The starting design, a 72-residue minibinder, was modelled against a DUF3558 domain-containing protein from Mycetocola, with its third strand running along the edge of a target strand.

Target sequence: MRQAASPSTVRGRVMRRIATAGAAAFLTVAFVSGCSGATPPDDASAPTPTATEEGPRPTPSAVAEPTPVGTIIPGECEDIYGPDMFAGLQDDMPPLNDPSMADPNFSNVDELEELVRSVEYLQCTWGGAGEMGIVTAVAKVSEEQSTEAQAIMESNGYDCYQQLQGTRCVNREELEGNTVGESHFLREDVWLSTLWVNAPIRGYTENIVNAIWG

Starting design: MVIEKKEFEVNGLPAVQYIVEADSVEEAKKEIEKLKEEFEKKYGPNYKAVIFMVKDLEGKVFANVILYKLEQ

In silico complex, binder last:
Amino acid sequence: MRQAASPSTVRGRVMRRIATAGAAAFLTVAFVSGCSGATPPDDASAPTPTATEEGPRPTPSAVAEPTPVGTIIPGECEDIYGPDMFAGLQDDMPPLNDPSMADPNFSNVDELEELVRSVEYLQCTWGGAGEMGIVTAVAKVSEEQSTEAQAIMESNGYDCYQQLQGTRCVNREELEGNTVGESHFLREDVWLSTLWVNAPIRGYTENIVNAIWG
Amino acid sequence: MVIEKKEFEVNGLPAVQYIVEADSVEEAKKEIEKLKEEFEKKYGPNYKAVIFMVKDLEGKVFANVILYKLEQ
């Protein structure tokens, strides 16, 4: 359950104790085992595992088939964009998912950050730690969570409007040279959450929508 | 620790961008709160912060922090 990872070191060059010796092999001898000699020879006759492949497993009788699973979110970041947008991001904002951005914030509104962290999401980041970057979460949400996210954004002054069969909410400012802000899109059971700083995001959210639903 | 600072304007009002580096999120947040307090002391409470903070796999934190004044 818990691991207690404590920082320890400092300045030590390396000290690796590799396989140390310590080979004190303690063979503890077992007791005698009174055995009535019933040990069969070995013939490993493996009892075949009778494959009873007829084990009747209960088939769920009513999968409202197919259950409305909702929108399928791709498992890889390359697949949430059209190919031209993905290639452009690789050229203009490399790299994808740099380890220096492994744990970014998704929003500057605390309640929204907590909400996106509370659901399942695919994280896609562009750029490294620096003055420019894009962070996107593609999250699966319930109807209540989607409504909650929209209400949080409205009460925090985001500009929300309908587009692309869903709701887009944005909060952006023009800074000299680039923009900064958040752009969120909610449709059905998906929430696309993007935070960016000084990055070219024209058409970014729309491209993802086209890749996911189009 | 602040490793870069750049002053500019947003809509004609004061703004500043900081790059902060720290060995933990707690240290970074503490530094960021100090920067927000300084900005608020100088320009008042009607401002926003945009924070782009990341932590790498070794725990090192890098934050791009932009503070900018809002219209009254």

The binder's Met53 and Lys55 made backbone hydrogen bonds to the target's Asn105, Ala102 and Asp103. Between them, Phe52 lay against the target's Met101, Gly133, Val135, Leu195 and Val197, and Val54 against Met101, Pro104 and Ala129. On the binder's fourth strand, Asn64 hydrogen-bonded to the backbone of the target's Gly130 and Glu131, while Phe8, Val10 and Ile66 gathered around the target's Leu175. All structures and binding effects here are model predictions, not experimental measurements. Each mutant was built on the template, meaning the best design up to that point, and compared with it.

Q17F was predicted to be harmful. Gln17, on the binder's second strand, had only grazed the target's Glu131 and Asn198, and with phenylalanine there the binder could not be placed reliably. A large nonpolar ring may be a poor neighbor for these polar residues, though such faint contacts explain little.

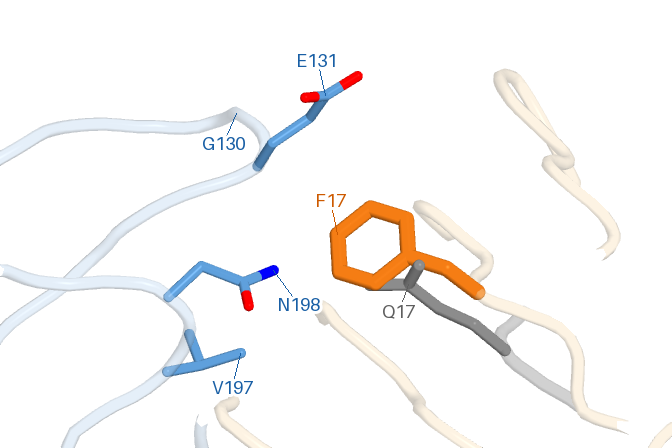
Q17F beside the target's Glu131 and Asn198, with the old side chain gray, the new one orange and target residues blue. The close-ups each come from a single predicted structure, whose polar contacts are dashed; only those that persist from model to model count as bonds in the text.

With V54F, predicted affinity decreased. The binder's Val54 had nestled against the target's Met101, Pro104 and Ala129, whereas the mutant had no dependable binding mode. Valine is compact and well suited to a strand, and a ring probably needed more room than this spot offered.

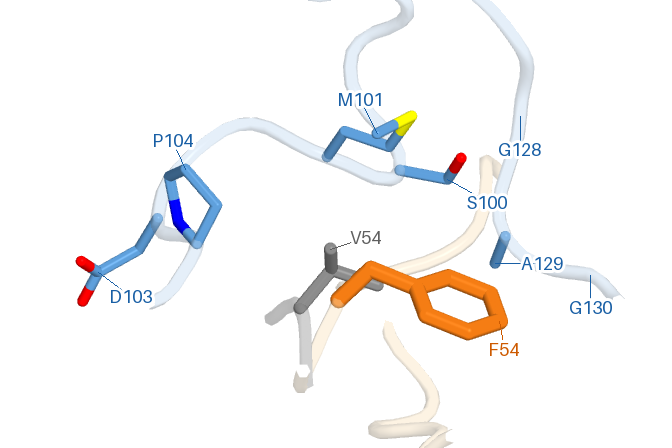
V54F laid onto the template's pose, near the target's Met101, Pro104 and Ala129.

The double mutant I19Q/D56E was predicted to bind worse. In the template, Ile19 had leaned on the target's Glu131, and Asp56, at the end of the third strand, on the target's Ser100. One swap made a hydrophobic strand residue polar and the other lengthened an acid. No convincing complex emerged, and either could have been responsible.

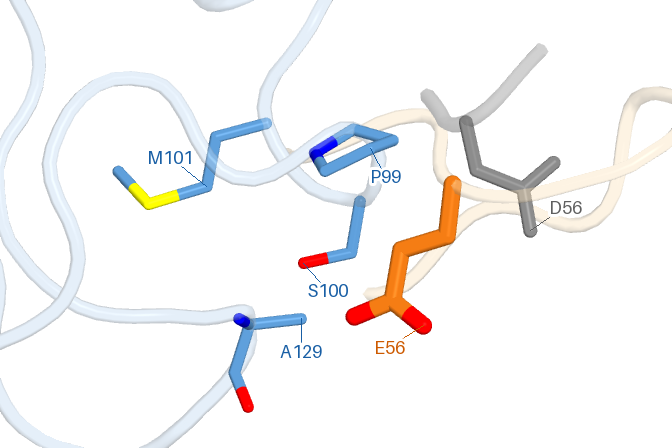
D56E laid onto the template's pose, near the target's Pro99, Ser100 and Met101.

E4D/M53N was predicted to be damaging. The binder's Glu4 had sat near the like-charged Glu131 of the target, and aspartate retained that charge. Met53 had paired with the target's Asn105 through its backbone, which asparagine could also do in principle, although it favors strands less. The mutant's placement was uncertain, and the two effects could not be separated.

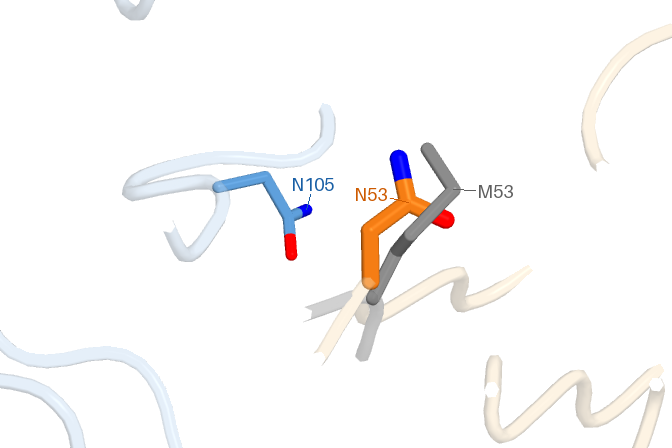
M53N laid onto the template's pose, next to the target's Asn105.

The swap K48A lowered predicted affinity. Lys48, on the binder's third strand, had merely brushed the target's Asn171, yet the alanine mutant found no trustworthy pose. That contact hardly accounts for the result, though losing a positive charge near an acidic target surface may have mattered.

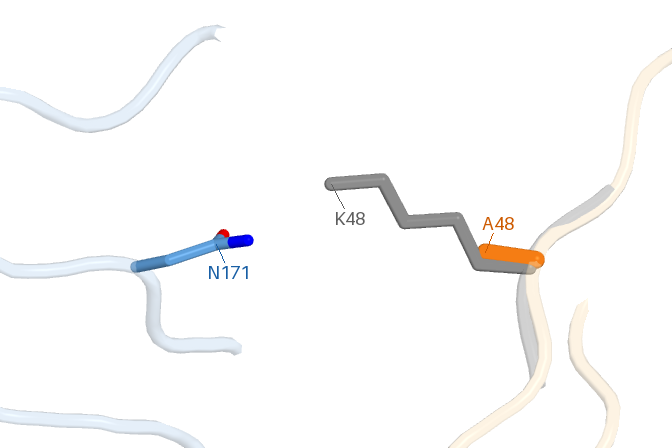
K48A laid onto the template's pose, near the target's Asn171.

D56A was predicted to be harmful. Cutting the binder's Asp56 back to a methyl group removed the carboxylate beside the target's Ser100 and left the docking unresolved. Aspartate often stabilizes the turn at a strand's end, so its role may have been partly to hold the binder's own shape.

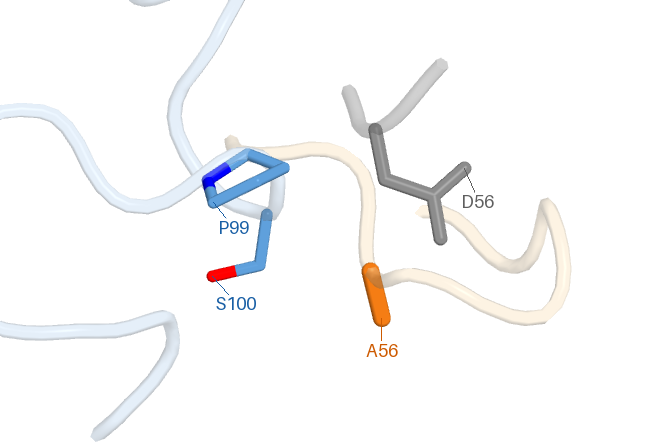
D56A laid onto the template's pose, near the target's Pro99 and Ser100.

K55A/F62K was predicted to be advantageous and became the template. The binder's Ala55 gave up the lysine's packing and salt bridge with the target's Asp103, but kept the backbone hydrogen bonds to Ala102 and Asp103. On the fourth strand, Lys62 rested against the target's Ala129 as the phenylalanine had. That salt bridge was evidently dispensable in this pairing, but the contacts do not explain the gain, and neither swap can be credited alone.

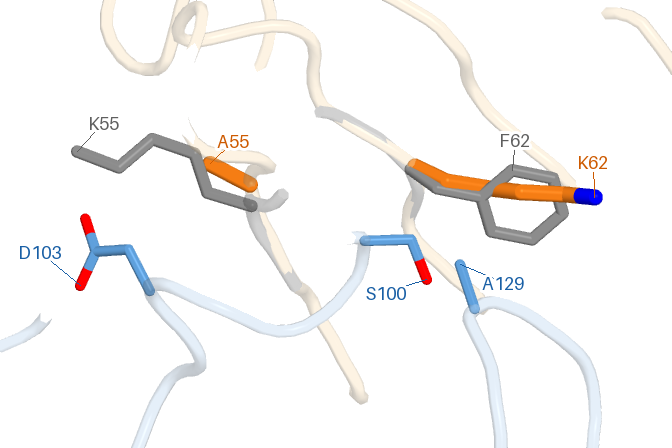
K55A/F62K near the target's Ser100, Asp103 and Ala129, with the old binder laid onto the new pose.

F52L was predicted to bind worse. The binder's Phe52 had spanned the target's Met101, Gly133, Val135, Leu195 and Val197, whereas leucine reached only Gly133. The binder shifted, and its Tyr68 lost a hydrogen bond to the target's Glu173. Being hydrophobic was apparently insufficient here, and the broad, flat ring seemed necessary to cover the patch.

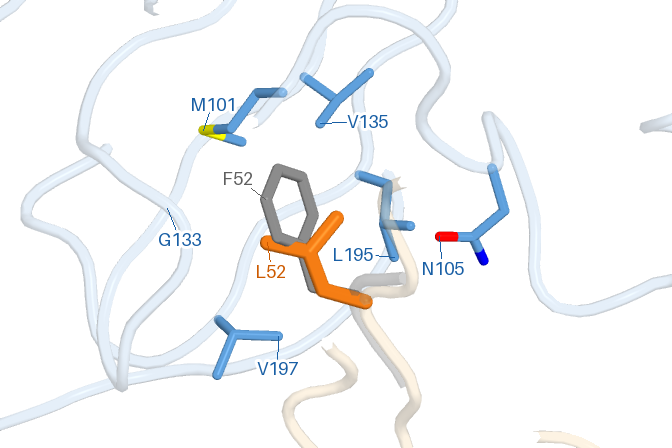
F52L among the target's Met101, Gly133, Val135, Leu195 and Val197, with the old binder laid onto the new pose.

E9D was predicted to be harmless, with essentially no change, and was not kept. Both acids, on the binder's first strand, had only a glancing contact with the target's Glu176, so shortening the side chain presumably had little to disturb.

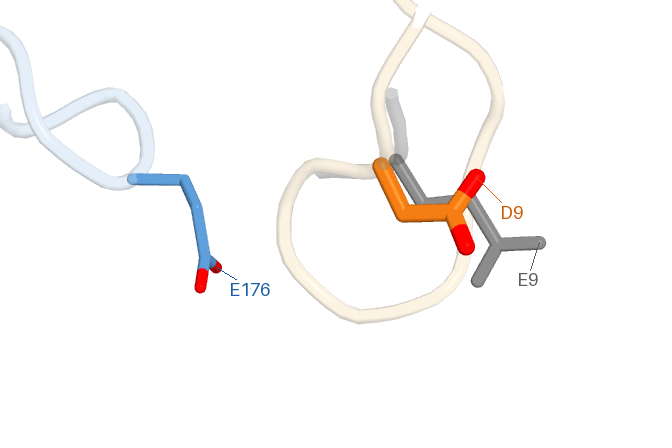
E9D beside the target's Glu176.

Predicted affinity fell steeply with D56L. Leucine put a branched hydrocarbon where the binder's Asp56 had met the target's Ser100, and no reliable complex was obtained. Alanine, leucine and, in a double mutant, glutamate had now all fared poorly here. This suggested a preference for aspartate's particular combination of short reach and polarity.

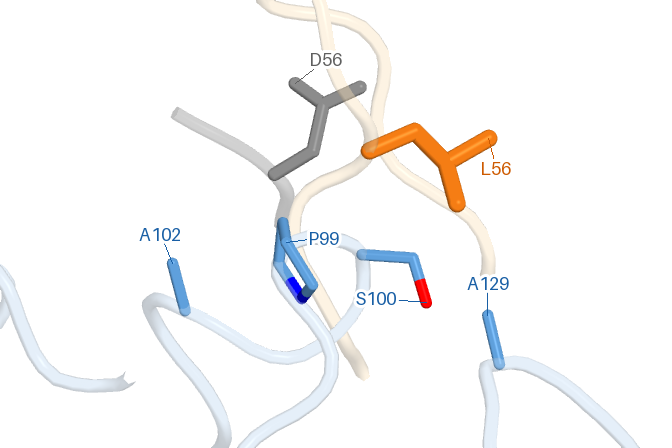
D56L laid onto the template's pose, near the target's Pro99, Ser100 and Ala102.

V25K was predicted to be very helpful and was carried forward as the new template. Val25, in the binder's first helix, had made no consistent contact with the target. Lysine reached the target's Asp103, lying against it, forming a salt bridge and hydrogen-bonding to its backbone, and it also hydrogen-bonded to Asn105. The binder's Met53 gained packing against Asn105, while Ile51 and Met53 each lost a backbone hydrogen bond to that residue, although the main-chain pairing at Met53 survived. The new anchor apparently outweighed both those losses and the nearby positive charge of the target's Arg117.

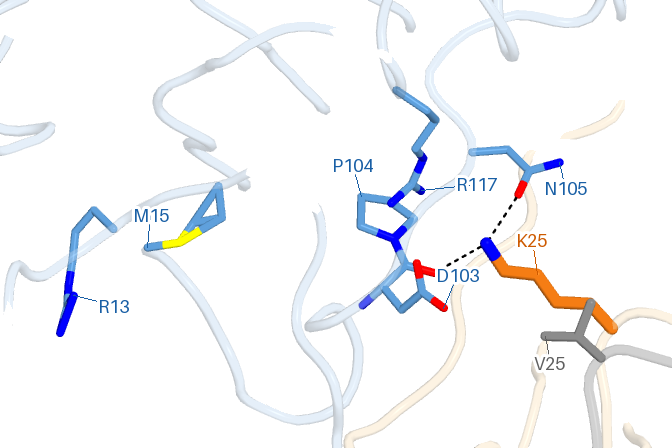
V25K with the target's Asp103, Pro104, Asn105 and Arg117.

F52D was predicted to be severely damaging. The binder's Phe52 had by now added the target's Trp196 to its contacts, but aspartate touched only Val197. Elsewhere, Tyr68 came away from the target's Glu173, and a new contact between Leu57 and the target's Pro99 did not compensate. As with leucine, a smaller side chain left most of the patch uncovered, and putting a charge against nonpolar residues probably added to the cost.

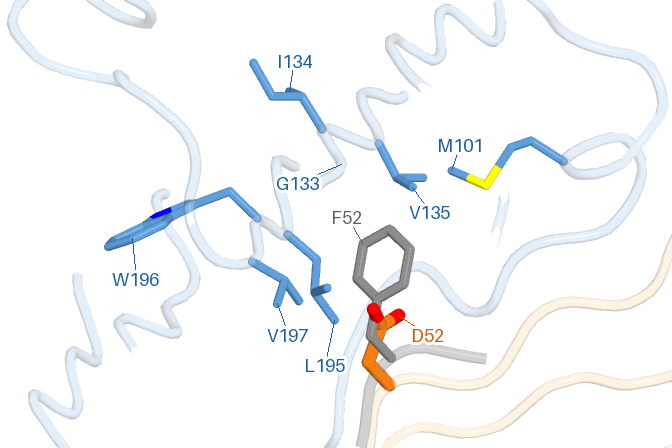
F52D facing the target's Met101, Val135, Leu195, Trp196 and Val197.

I51H was predicted to be tolerated, with no real gain, so the template stayed. Histidine preserved the backbone hydrogen bond from the binder's Ile51 to the target's Asn108, and added packing and another hydrogen bond with that residue. Such polar contacts may do little more than replace those made with water.

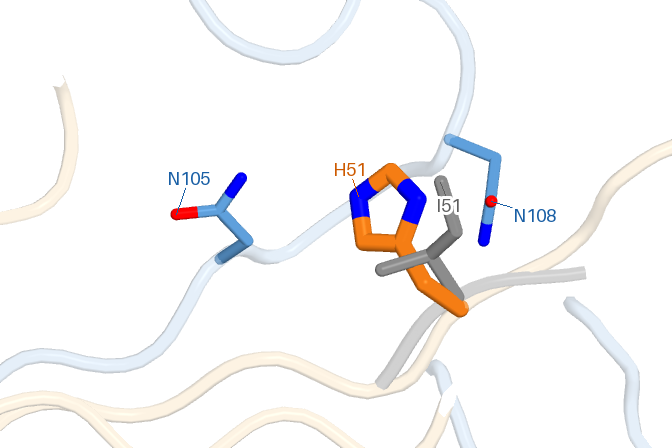
I51H near the target's Asn105 and Asn108.

For K48Y/M53T, predicted affinity decreased sharply. In this template the binder's Lys48 formed a salt bridge with the target's Glu173. Tyrosine traded that for packing against Asn108, Val180, Glu182 and Leu195, with hydrogen bonds to Glu182 and the Asn108 backbone. Thr53 paired with the target's Asp103 instead of Asn105, suggesting a slip in strand register. As the binder moved, Ala49 gained a backbone hydrogen bond to the target's Asn108, but Phe52, Ile66 and Tyr68 lost their contacts with the target's Trp196, Leu175 and Glu173, respectively. The new contacts seemed a poor exchange for the old seating, though neither swap could be blamed alone.

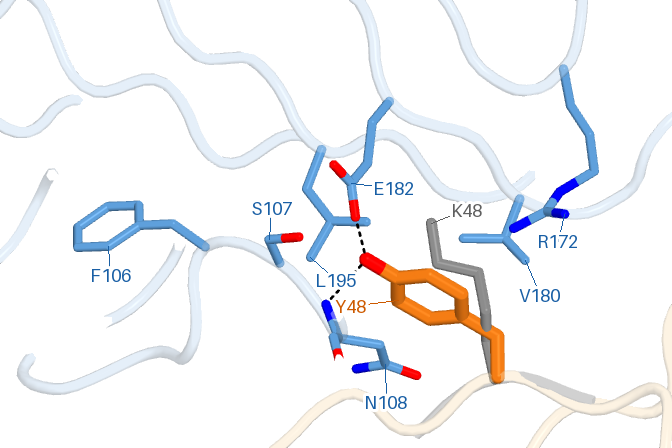
K48Y near the target's Asn108, Val180, Glu182 and Leu195, with the old binder laid onto the new pose.

N64D was predicted to bind much worse. The binder's Asn64 had hydrogen-bonded to the backbone of the target's Glu131, while aspartate made no lasting contact. The binder's Phe52, Met53 and Tyr68 also lost packing against the target's Trp196, Asn105 and Glu173, respectively. Although almost identical in shape, aspartate lacks the amide's hydrogen-bond donor and brings a negative charge toward Glu131, and both differences probably counted against it.

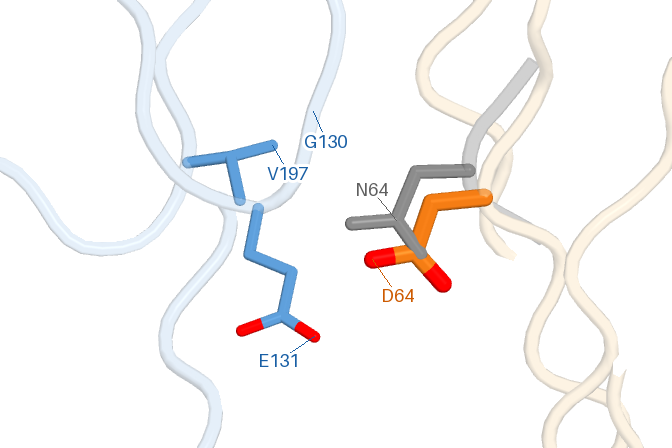
N64D beside the target's Gly130 and Glu131.

I66L left predicted affinity about where it was and was not adopted. On the binder's fourth strand, Ile66 had touched the target's Leu175 and Asn178, and leucine retained only the Leu175 contact. That hydrophobic pairing appeared to be the part that mattered, and either isomer could supply it.

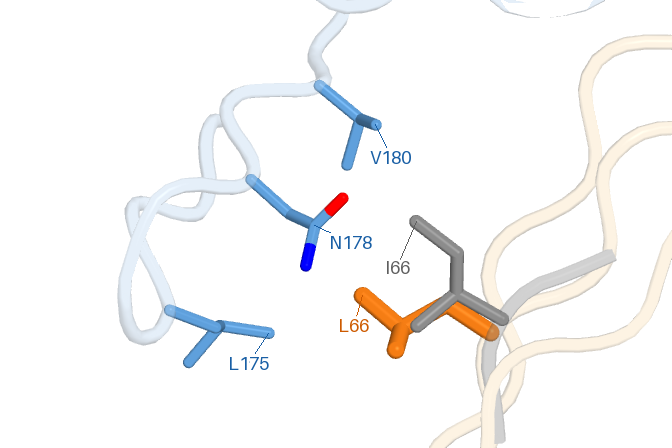
I66L near the target's Leu175, Asn178 and Val180.

V50H was predicted to be helpful and joined the template. Val50, on the binder's third strand, had contacted only the target's Val180. Histidine extended this to Gly181 and Val197 and hydrogen-bonded to the backbone of Trp196. The binder's Phe52 also picked up the target's Ile134, and Asn64 regained its hydrogen bond to the target's Gly130 backbone. A flat ring with polar nitrogens seemed well matched to a spot offering both nonpolar surface and an accessible main chain.

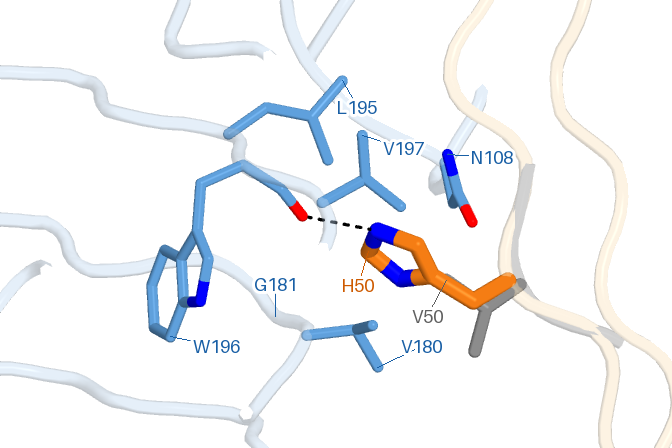
V50H with the target's Val180, Gly181, Trp196 and Val197.

That mutant was the best design overall. It carried V25K/V50H/K55A/F62K, had a confidently modelled interface and was predicted to bind far better than the starting design.

Final design: MVIEKKEFEVNGLPAVQYIVEADSKEEAKKEIEKLKEEFEKKYGPNYKAHIFMVADLEGKVKANVILYKLEQ

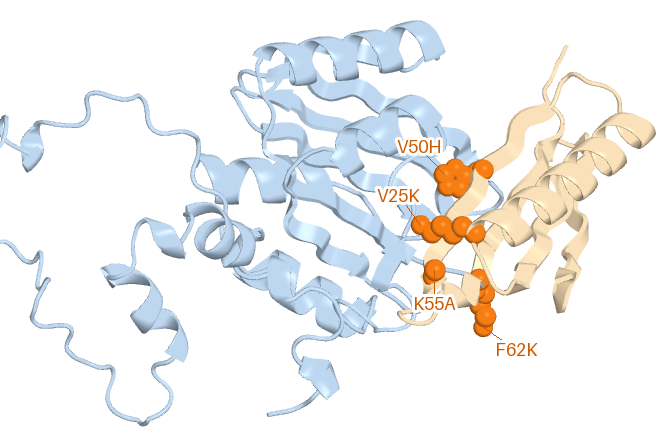
The whole final complex, with the target pale blue, the binder pale orange and side chains that differ from the start as orange spheres.

Against this target, the predictions favored a binder strand whose backbone at positions 53 and 55 paired with the target's Ala102, Asp103 and Asn105. Along that strand they favored phenylalanine at 52 over the patch around the target's Val135, Leu195 and Val197, compact valine at 54, and histidine at 50 to combine packing with a hydrogen bond to the target's Trp196 backbone. Around this core, the preferred binder residues were lysine at 25 reaching the target's Asp103, lysine at 48 near its Glu173, asparagine at 64 for its Gly130–Glu131 backbone, aspartate at 56, and isoleucine or leucine at 66 against its Leu175. They disfavored a smaller or charged side chain at binder position 52, phenylalanine at 17 or 54, a nonpolar residue at 56, an acid at 64, and extra contacts that came at the price of the strand pairing.